# A minibinder on the strands and loops of a DUF1573 protein

The surface covered by this binder consists of β-strands and neighbouring loops on a bacterial DUF1573 domain-containing protein. It is largely polar, with threonines and charged side chains interspersed among a few nonpolar ones.

Target sequence: MKSIMTMFVIASLAFSASAQDAKKTEKGKKQPTEKAAKSQKQTQPITFKTLVIDRPNIAYGADETFTFEFKNTGKTPIIISNVQTSCGCTTADKPSEPVQPGKSSKISVKYDTKRVGDFTKTITVTTNVGDPVVLTIKGKVAPDGGSTAPTAPAH

Starting binder, 65 residues: SEEARRRAFYLAMMEALIEEIEVQIRQMRKLRRAGGPEARRRYREYARELRSLIRMLMAIARLLQ

Predicted starting complex, target first:
Amino acid sequence: MKSIMTMFVIASLAFSASAQDAKKTEKGKKQPTEKAAKSQKQTQPITFKTLVIDRPNIAYGADETFTFEFKNTGKTPIIISNVQTSCGCTTADKPSEPVQPGKSSKISVKYDTKRVGDFTKTITVTTNVGDPVVLTIKGKVAPDGGSTAPTAPAH
Amino acid sequence: SEEARRRAFYLAMMEALIEEIEVQIRQMRKLRRAGGPEARRRYREYARELRSLIRMLMAIARLLQ
């Protein structure tokens, strides 16, 4: 298992590179950030307006909330049973009540904006209907030096 | 088919996680170059998170077998 995990990381990087090379055979009609969202076709009863939110200019320490709106496009109530984030740097709130057919709701995600630099984080949403949904937040947090002292290159 | 749709969905989930792992590794490399106690602390945090990401990727991979 541990050896497989190590090989997986290396193979996963090579796999991602192969997927990037494959886009060339499709004559460059795809954007990198949309590739993951397109691969996750929304053919299920839960329909998100977007699967990816990218905010490239986040101020250090900002209280940023990433809101993923969805609609119940099915015939039965939707219960969000779990919302799993990839680290404690990312937290999510889900509706506690069932979402009735035809109604909309949201999943609100926060990121630790004291982490300077680029980030990409996934959120796995598990429901009572169909397969899990993967949401992605992306962005870049500016160093604190842009607003107030002290300025630290690592912050 | 439903089986093909499910498999394509899980492969898309794996691709998203792989992208997250790639970004995490790039940030860890930047932290290592920066150095200092704050960068070392954040590097250790990122390393723990990377192990969790790999476990998630492996779990999804087992669902496809």

Helix 1 of the binder lies along the target strand from Asp118 to Thr122 and reaches the stretch from Asp131 to Val134. Helix 2 faces the target loops bearing Cys87 and Arg115. All structures and outcomes here are computed predictions, untested by experiment. Each mutant is made from, and compared with, the best design so far, called the baseline.

## Helix 2 and the Arg115 loop

The Tyr46Arg mutant is predicted to bind far less tightly than the baseline. Binder Tyr46, on helix 2, rests against target Arg115, whereas the mutant cannot be placed reliably on the target. An aromatic ring is a good partner for arginine's flat, positive end, and a second arginine probably brings repulsion instead. Tyr46 stays.

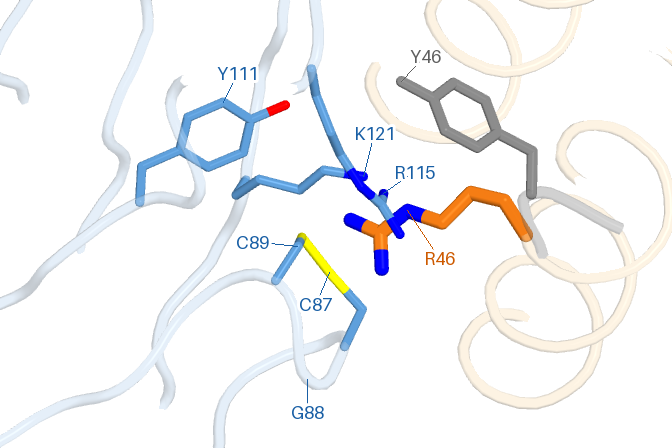
Tyr46Arg laid onto the baseline pose near target Cys87, Tyr111 and Arg115, with the old side chain gray, the new one orange and target residues blue. In every panel, a dashed line is a polar contact in that particular model; the text counts only contacts that most of the models share.

In silico, Glu22Arg with Arg42Gln should raise affinity. Binder position 22, on helix 1, has no lasting target contact before or after. On helix 2, Arg42 grazes target Lys114 and Arg115, while glutamine makes no steady contact. The binder shifts, and its Glu19 loses a salt bridge to target Lys138. Removing a positive charge beside a positive loop may help, although the two replacements are not tested apart. Both enter the baseline.

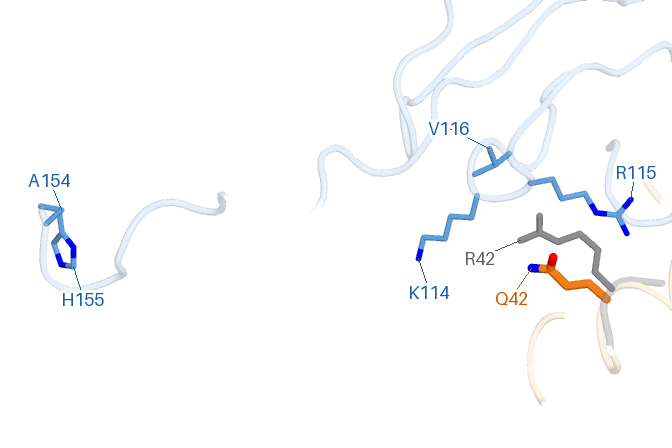
Arg42Gln with target Lys114, Arg115 and Val116.

## Helix 1 and the strand around Lys121

The mutant carrying Arg6Ser and Glu20Arg is modelled as a far worse binder than the baseline. Binder Arg6 only brushes target Asp131, but Glu20 is closely engaged: it forms a salt bridge with target Lys121 and hydrogen bonds with target Ser86 and with both the side chain and backbone of Thr122. The mutant has no dependable pose, plausibly because arginine cannot accept those hydrogen bonds and would repel the lysine. Neither replacement is kept.

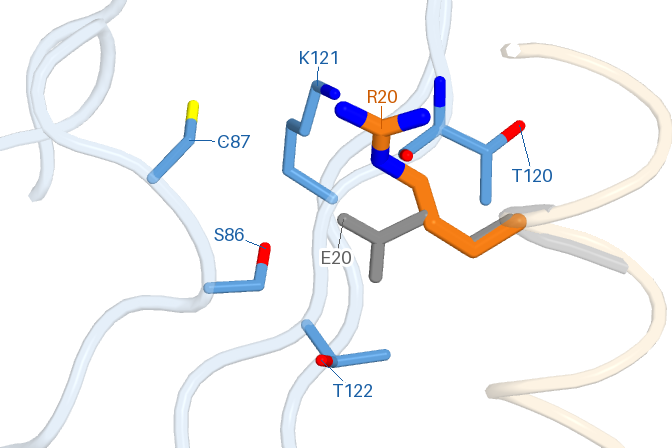
Glu20Arg laid onto the baseline pose beside target Ser86, Lys121 and Thr122.

Introducing Glu20Lys and Lys30Arg greatly decreases predicted affinity. Binder Lys30 lies at the fringe of target Asp118, and arginine preserves its charge. Lysine at binder position 20, however, reverses the charge facing target Lys121, which is the likelier reason that no reliable complex emerges. The baseline stands.

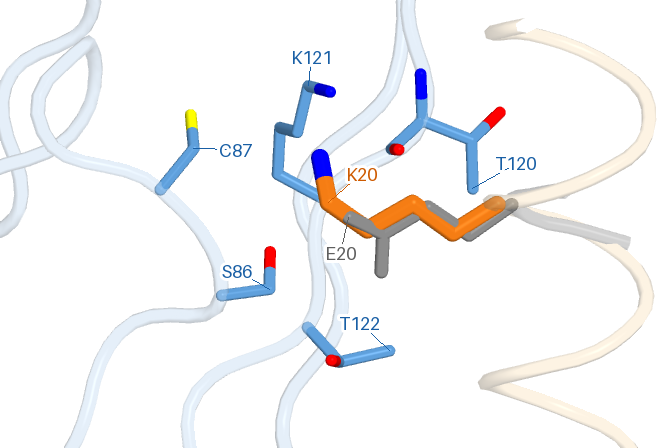
Glu20Lys laid onto the baseline pose beside target Ser86, Lys121 and Thr122.

## The loops bearing Cys87 and Arg115

Glu49Asp is a large regression from the baseline in computed binding. Binder Glu49, on helix 2, lies against target Cys87 and forms a salt bridge with Arg115. Aspartate keeps both interactions, and binder Gln42 even gains a hydrogen bond to the backbone of target Lys114. The contacts do not explain the loss, though the shorter side chain may impose poorer geometry. Glutamate is retained.

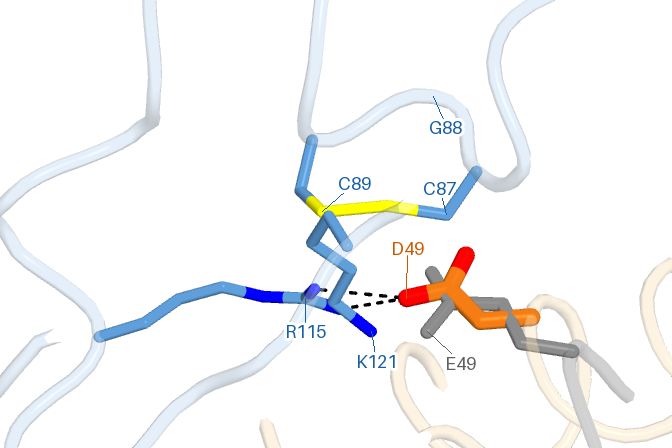
Glu49Asp with target Cys87, Arg115 and Lys121.

According to the prediction, the Glu49Gln mutant binds far worse than the baseline. Glutamine has nearly the shape of glutamate but cannot form its salt bridge with target Arg115, and the binder's placement becomes uncertain. Together with the aspartate result, this suggests that the position needs both charge and reach. The replacement is dropped.

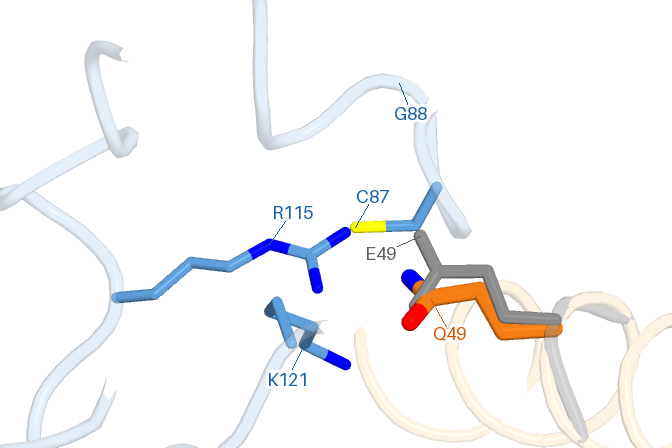
Glu49Gln laid onto the baseline pose near target Cys87 and Arg115.

With Glu20Asp and Glu49Tyr, the modelled complex is far weaker than that of the baseline. The binder adopts a different pose. Its Asp20 still hydrogen bonds to target Ser86 and Thr122 but loses the salt bridge to Lys121, while its Tyr49 lies along target Thr85, Ser86 and Cys87 without pairing with Arg115. The new packing apparently cannot make up for the lost charge pairs, though each replacement's share is unknown. Both are discarded.

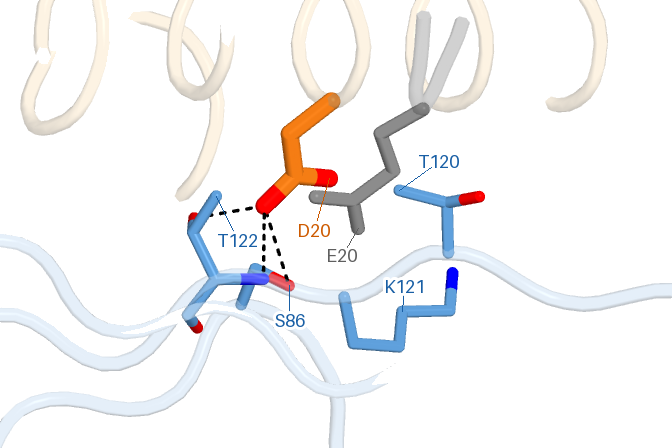
Glu20Asp with target Ser86, Thr120, Lys121 and Thr122.

In silico, Tyr46Arg, now made in the baseline containing Arg22 and Gln42, should sharply lower affinity. This time the new arginine can be located: it lies against target Arg115, as the tyrosine does, but brings like charges together. This supports the inference of repulsion, and tyrosine remains.

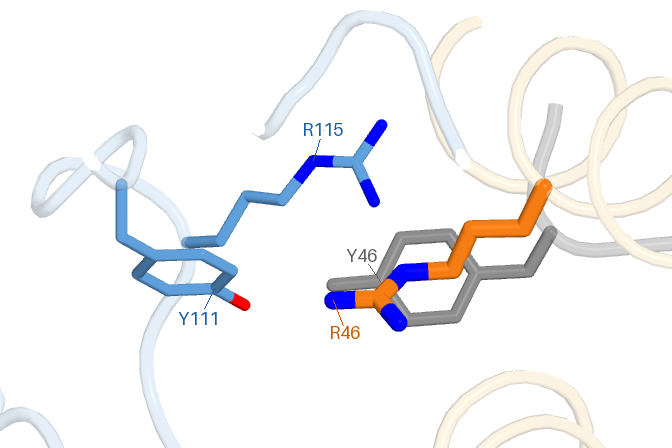
Tyr46Arg with target Tyr111 and Arg115.

## The ends of helix 1

The Arg5Leu mutant is expected to be a worse binder than the baseline. Binder Arg5 forms a salt bridge with target Asp131, whereas leucine meets target Gln42 and Thr43 in a shifted pose. Binder Phe9 gains contact with target Ser39 and Gln40, and binder Tyr10 hydrogen bonds to target Asp131. These additions seem not to repay the lost charge pair, and Arg5 stays.

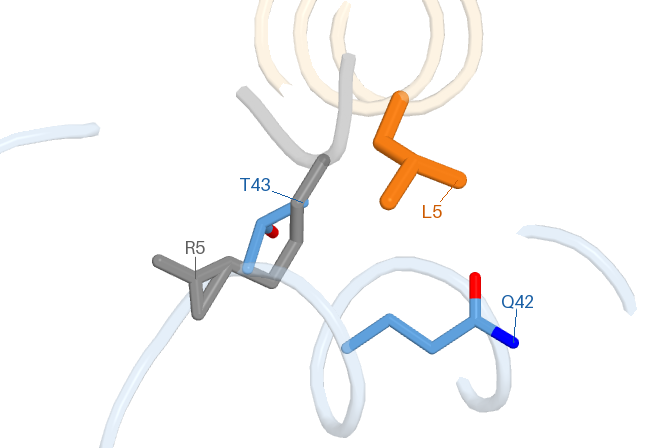
Arg5Leu near target Gln42 and Thr43, with the old binder laid onto the new pose.

Introducing Phe9Trp, Gln27Leu and Glu49Leu greatly decreases computed affinity. In the baseline, binder Phe9 covers target Pro132 and Val134, and binder Gln27 lies against target Gly117 and Asp118. The mutant yields no trustworthy pose. Losing the salt bridge from binder Glu49 to target Arg115 could be explanation enough, so little is learned about the other two replacements. None is kept.

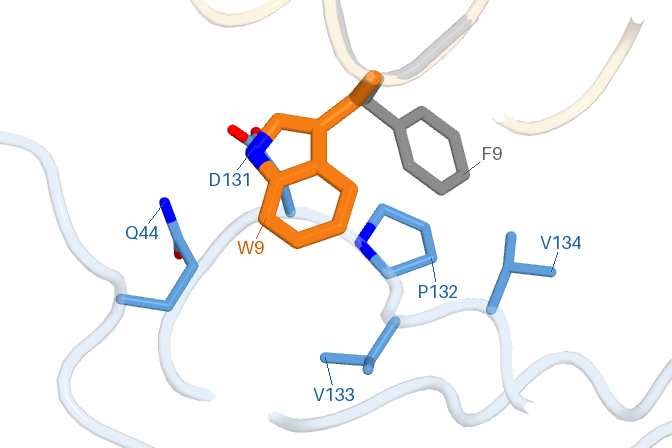
Phe9Trp laid onto the baseline pose near target Asp131, Pro132 and Val134.

Arg6His gives essentially no change from the baseline in predicted binding. Either side chain only skims target Asp131, so this binder position seems to contribute little despite the nearby negative charge. The baseline keeps Arg6.

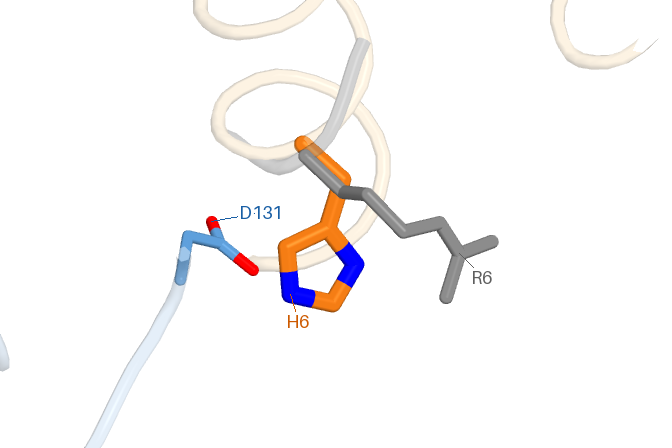
Arg6His near target Asp131, with the old binder laid onto the new pose.

According to the prediction, the Gln27Glu mutant binds better than the baseline. The pose shifts, and glutamate preserves the packing against target Gly117 and Asp118 while adding a hydrogen bond to the Asp118 backbone. A carboxylate is a strong hydrogen bond acceptor, which may outweigh its closeness to the negative side chain of that same aspartate. Glu27 joins the baseline.

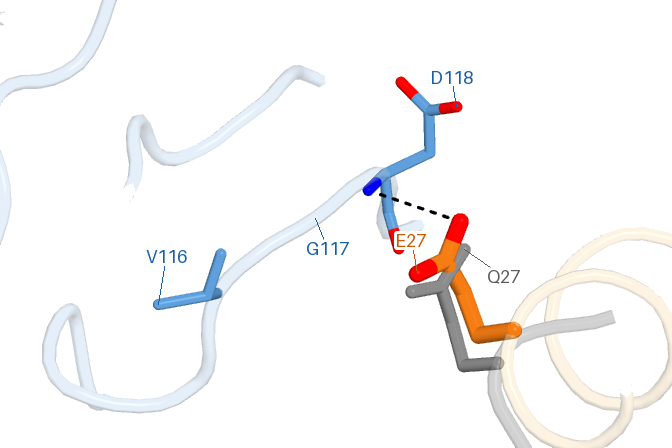
Gln27Glu with target Val116, Gly117 and Asp118.

## The Thr122 surface and the contacts of helix 2

The Leu17Ala mutant is predicted to bind less tightly than the baseline. Binder Leu17, midway along helix 1, lightly touches target Thr122, and alanine has no persistent contact. As the pose shifts, binder Met13 leaves target Val134 and binder Glu20 loses its hydrogen bond to the backbone of target Thr122. Bulk here may therefore steady the neighbouring interactions. Alanine is not adopted.

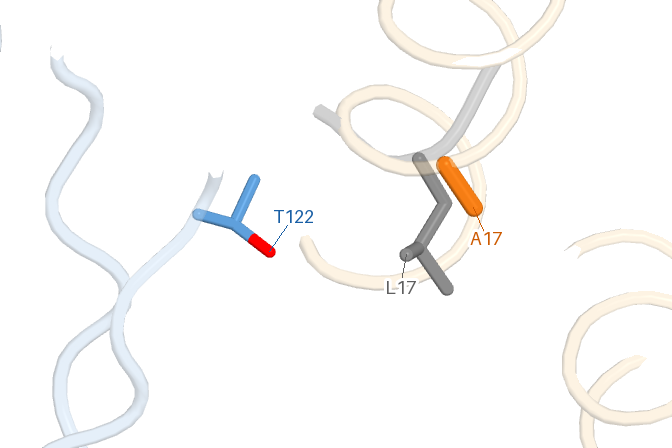
Leu17Ala with target Thr122.

In silico, Tyr46Arg with Glu49Asp should greatly lower affinity. In this baseline, binder Tyr46 both lies against target Arg115 and hydrogen bonds to it. Arginine instead bonds to the backbone of target Val116. Binder Asp49 keeps the salt bridge to Arg115 but leaves target Cys87, and in the shifted pose binder Gln24 loses its hydrogen bond to target Lys121. Each replacement is unfavorable alone, and pairing them brings no rescue, so both are dropped.

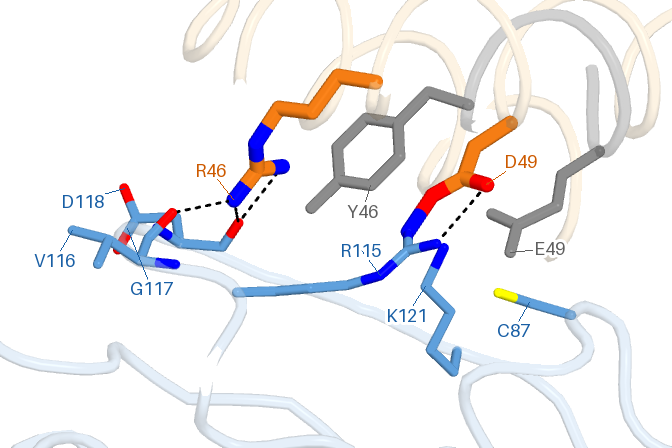
Glu49Asp and Tyr46Arg with target Cys87, Arg115, Val116 and Lys121.

The mutant carrying Glu45Tyr and Glu49Trp is modelled as a far worse binder than the baseline. Binder Glu45 only grazes target Arg115, while Glu49 supplies the salt bridge. With large neutral rings at both positions, no convincing pose is found. Given the other results at position 49, tryptophan is the likelier cause. The baseline is unchanged.

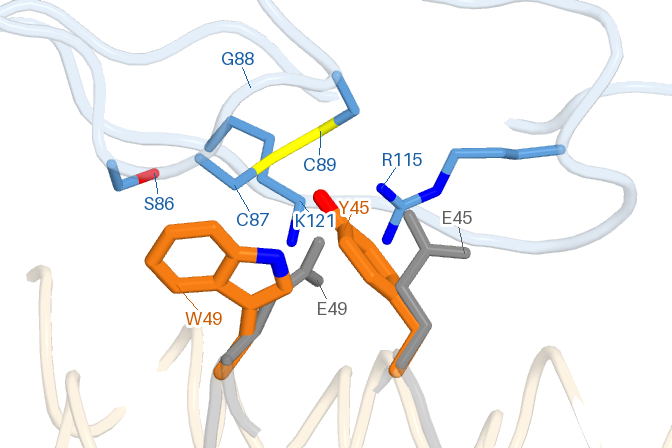
Glu49Trp and Glu45Tyr laid onto the baseline pose near target Cys87 and Arg115.

Introducing Ala12His, Leu17Tyr and Glu45Leu increases predicted affinity. The pose shifts, and binder His12 reaches target Val134, where alanine has no steady contact. Binder Tyr17 settles against target Thr122, which leucine only brushes, and binder position 45 remains marginal to target Arg115. The rings plausibly fill space over the target's short, branched side chains, but no single replacement can be credited. All three enter the baseline.

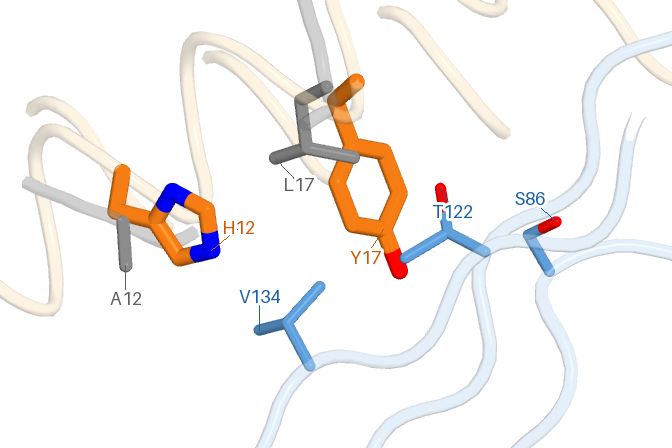
Leu17Tyr and Ala12His with target Ser86, Thr122 and Val134.

Tyr46Arg, made in this updated baseline, is a large regression in computed binding. It removes the tyrosine that rests on and hydrogen bonds to target Arg115, and the binder can no longer be positioned with confidence. The fuller packing on helix 1 apparently does not offset like charges at this loop. Tyr46 is retained.

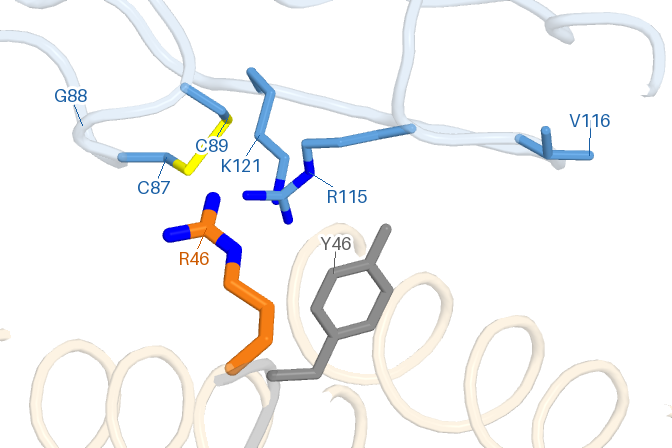
Tyr46Arg laid onto the baseline pose near target Cys87, Arg115 and Val116.

## The whole interface

The best design carries Ala12His, Leu17Tyr, Glu22Arg, Gln27Glu, Arg42Gln and Glu45Leu. It is predicted to bind far better than the starting design, and its interface is modelled with confidence.

Final sequence: SEEARRRAFYLHMMEAYIEEIRVQIREMRKLRRAGGPEARRQYRLYARELRSLIRMLMAIARLLQ

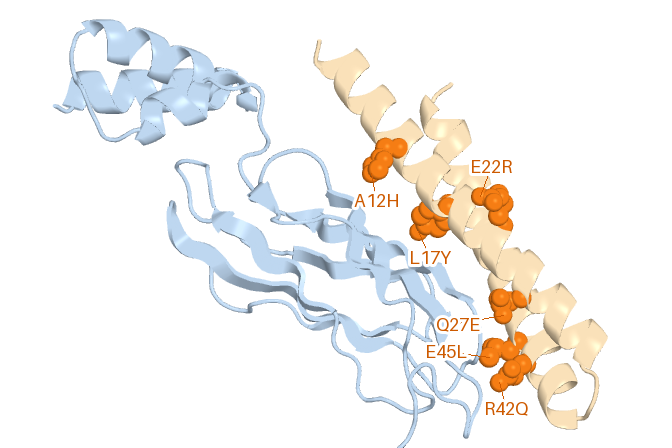
The final complex, with the target pale blue, the binder pale orange and side chains that differ from the start as orange spheres.

The predictions favor a binder that meets target Lys121 and Arg115 with glutamates at positions 20 and 49, and sets a tyrosine at position 46 against Arg115. Single replacements support this directly for positions 46 and 49. The case for Glu20 rests on combined replacements and on its hydrogen bonds to target Ser86 and Thr122.

Around these anchors, the favored binder covers the target's strands and Pro132 with Phe9, His12, Met13, Val23 and a large side chain at position 17. Its polar groups complete the interface: Gln24 hydrogen bonds to target Lys121, while Glu27 and Lys30 engage the backbone and the charge of target Asp118, respectively. Binder positions 6 and 45 appear more tolerant, and a neutral residue at 42 may suit the target's positive loop.

The predictions argue against arginine at binder position 46, a shorter or uncharged side chain at 49, and probably a shorter or positive one at 20. Alanine at 17 and leucine in place of Arg5 carry smaller penalties. On this surface, added packing appears to help when the existing charge pairs are preserved.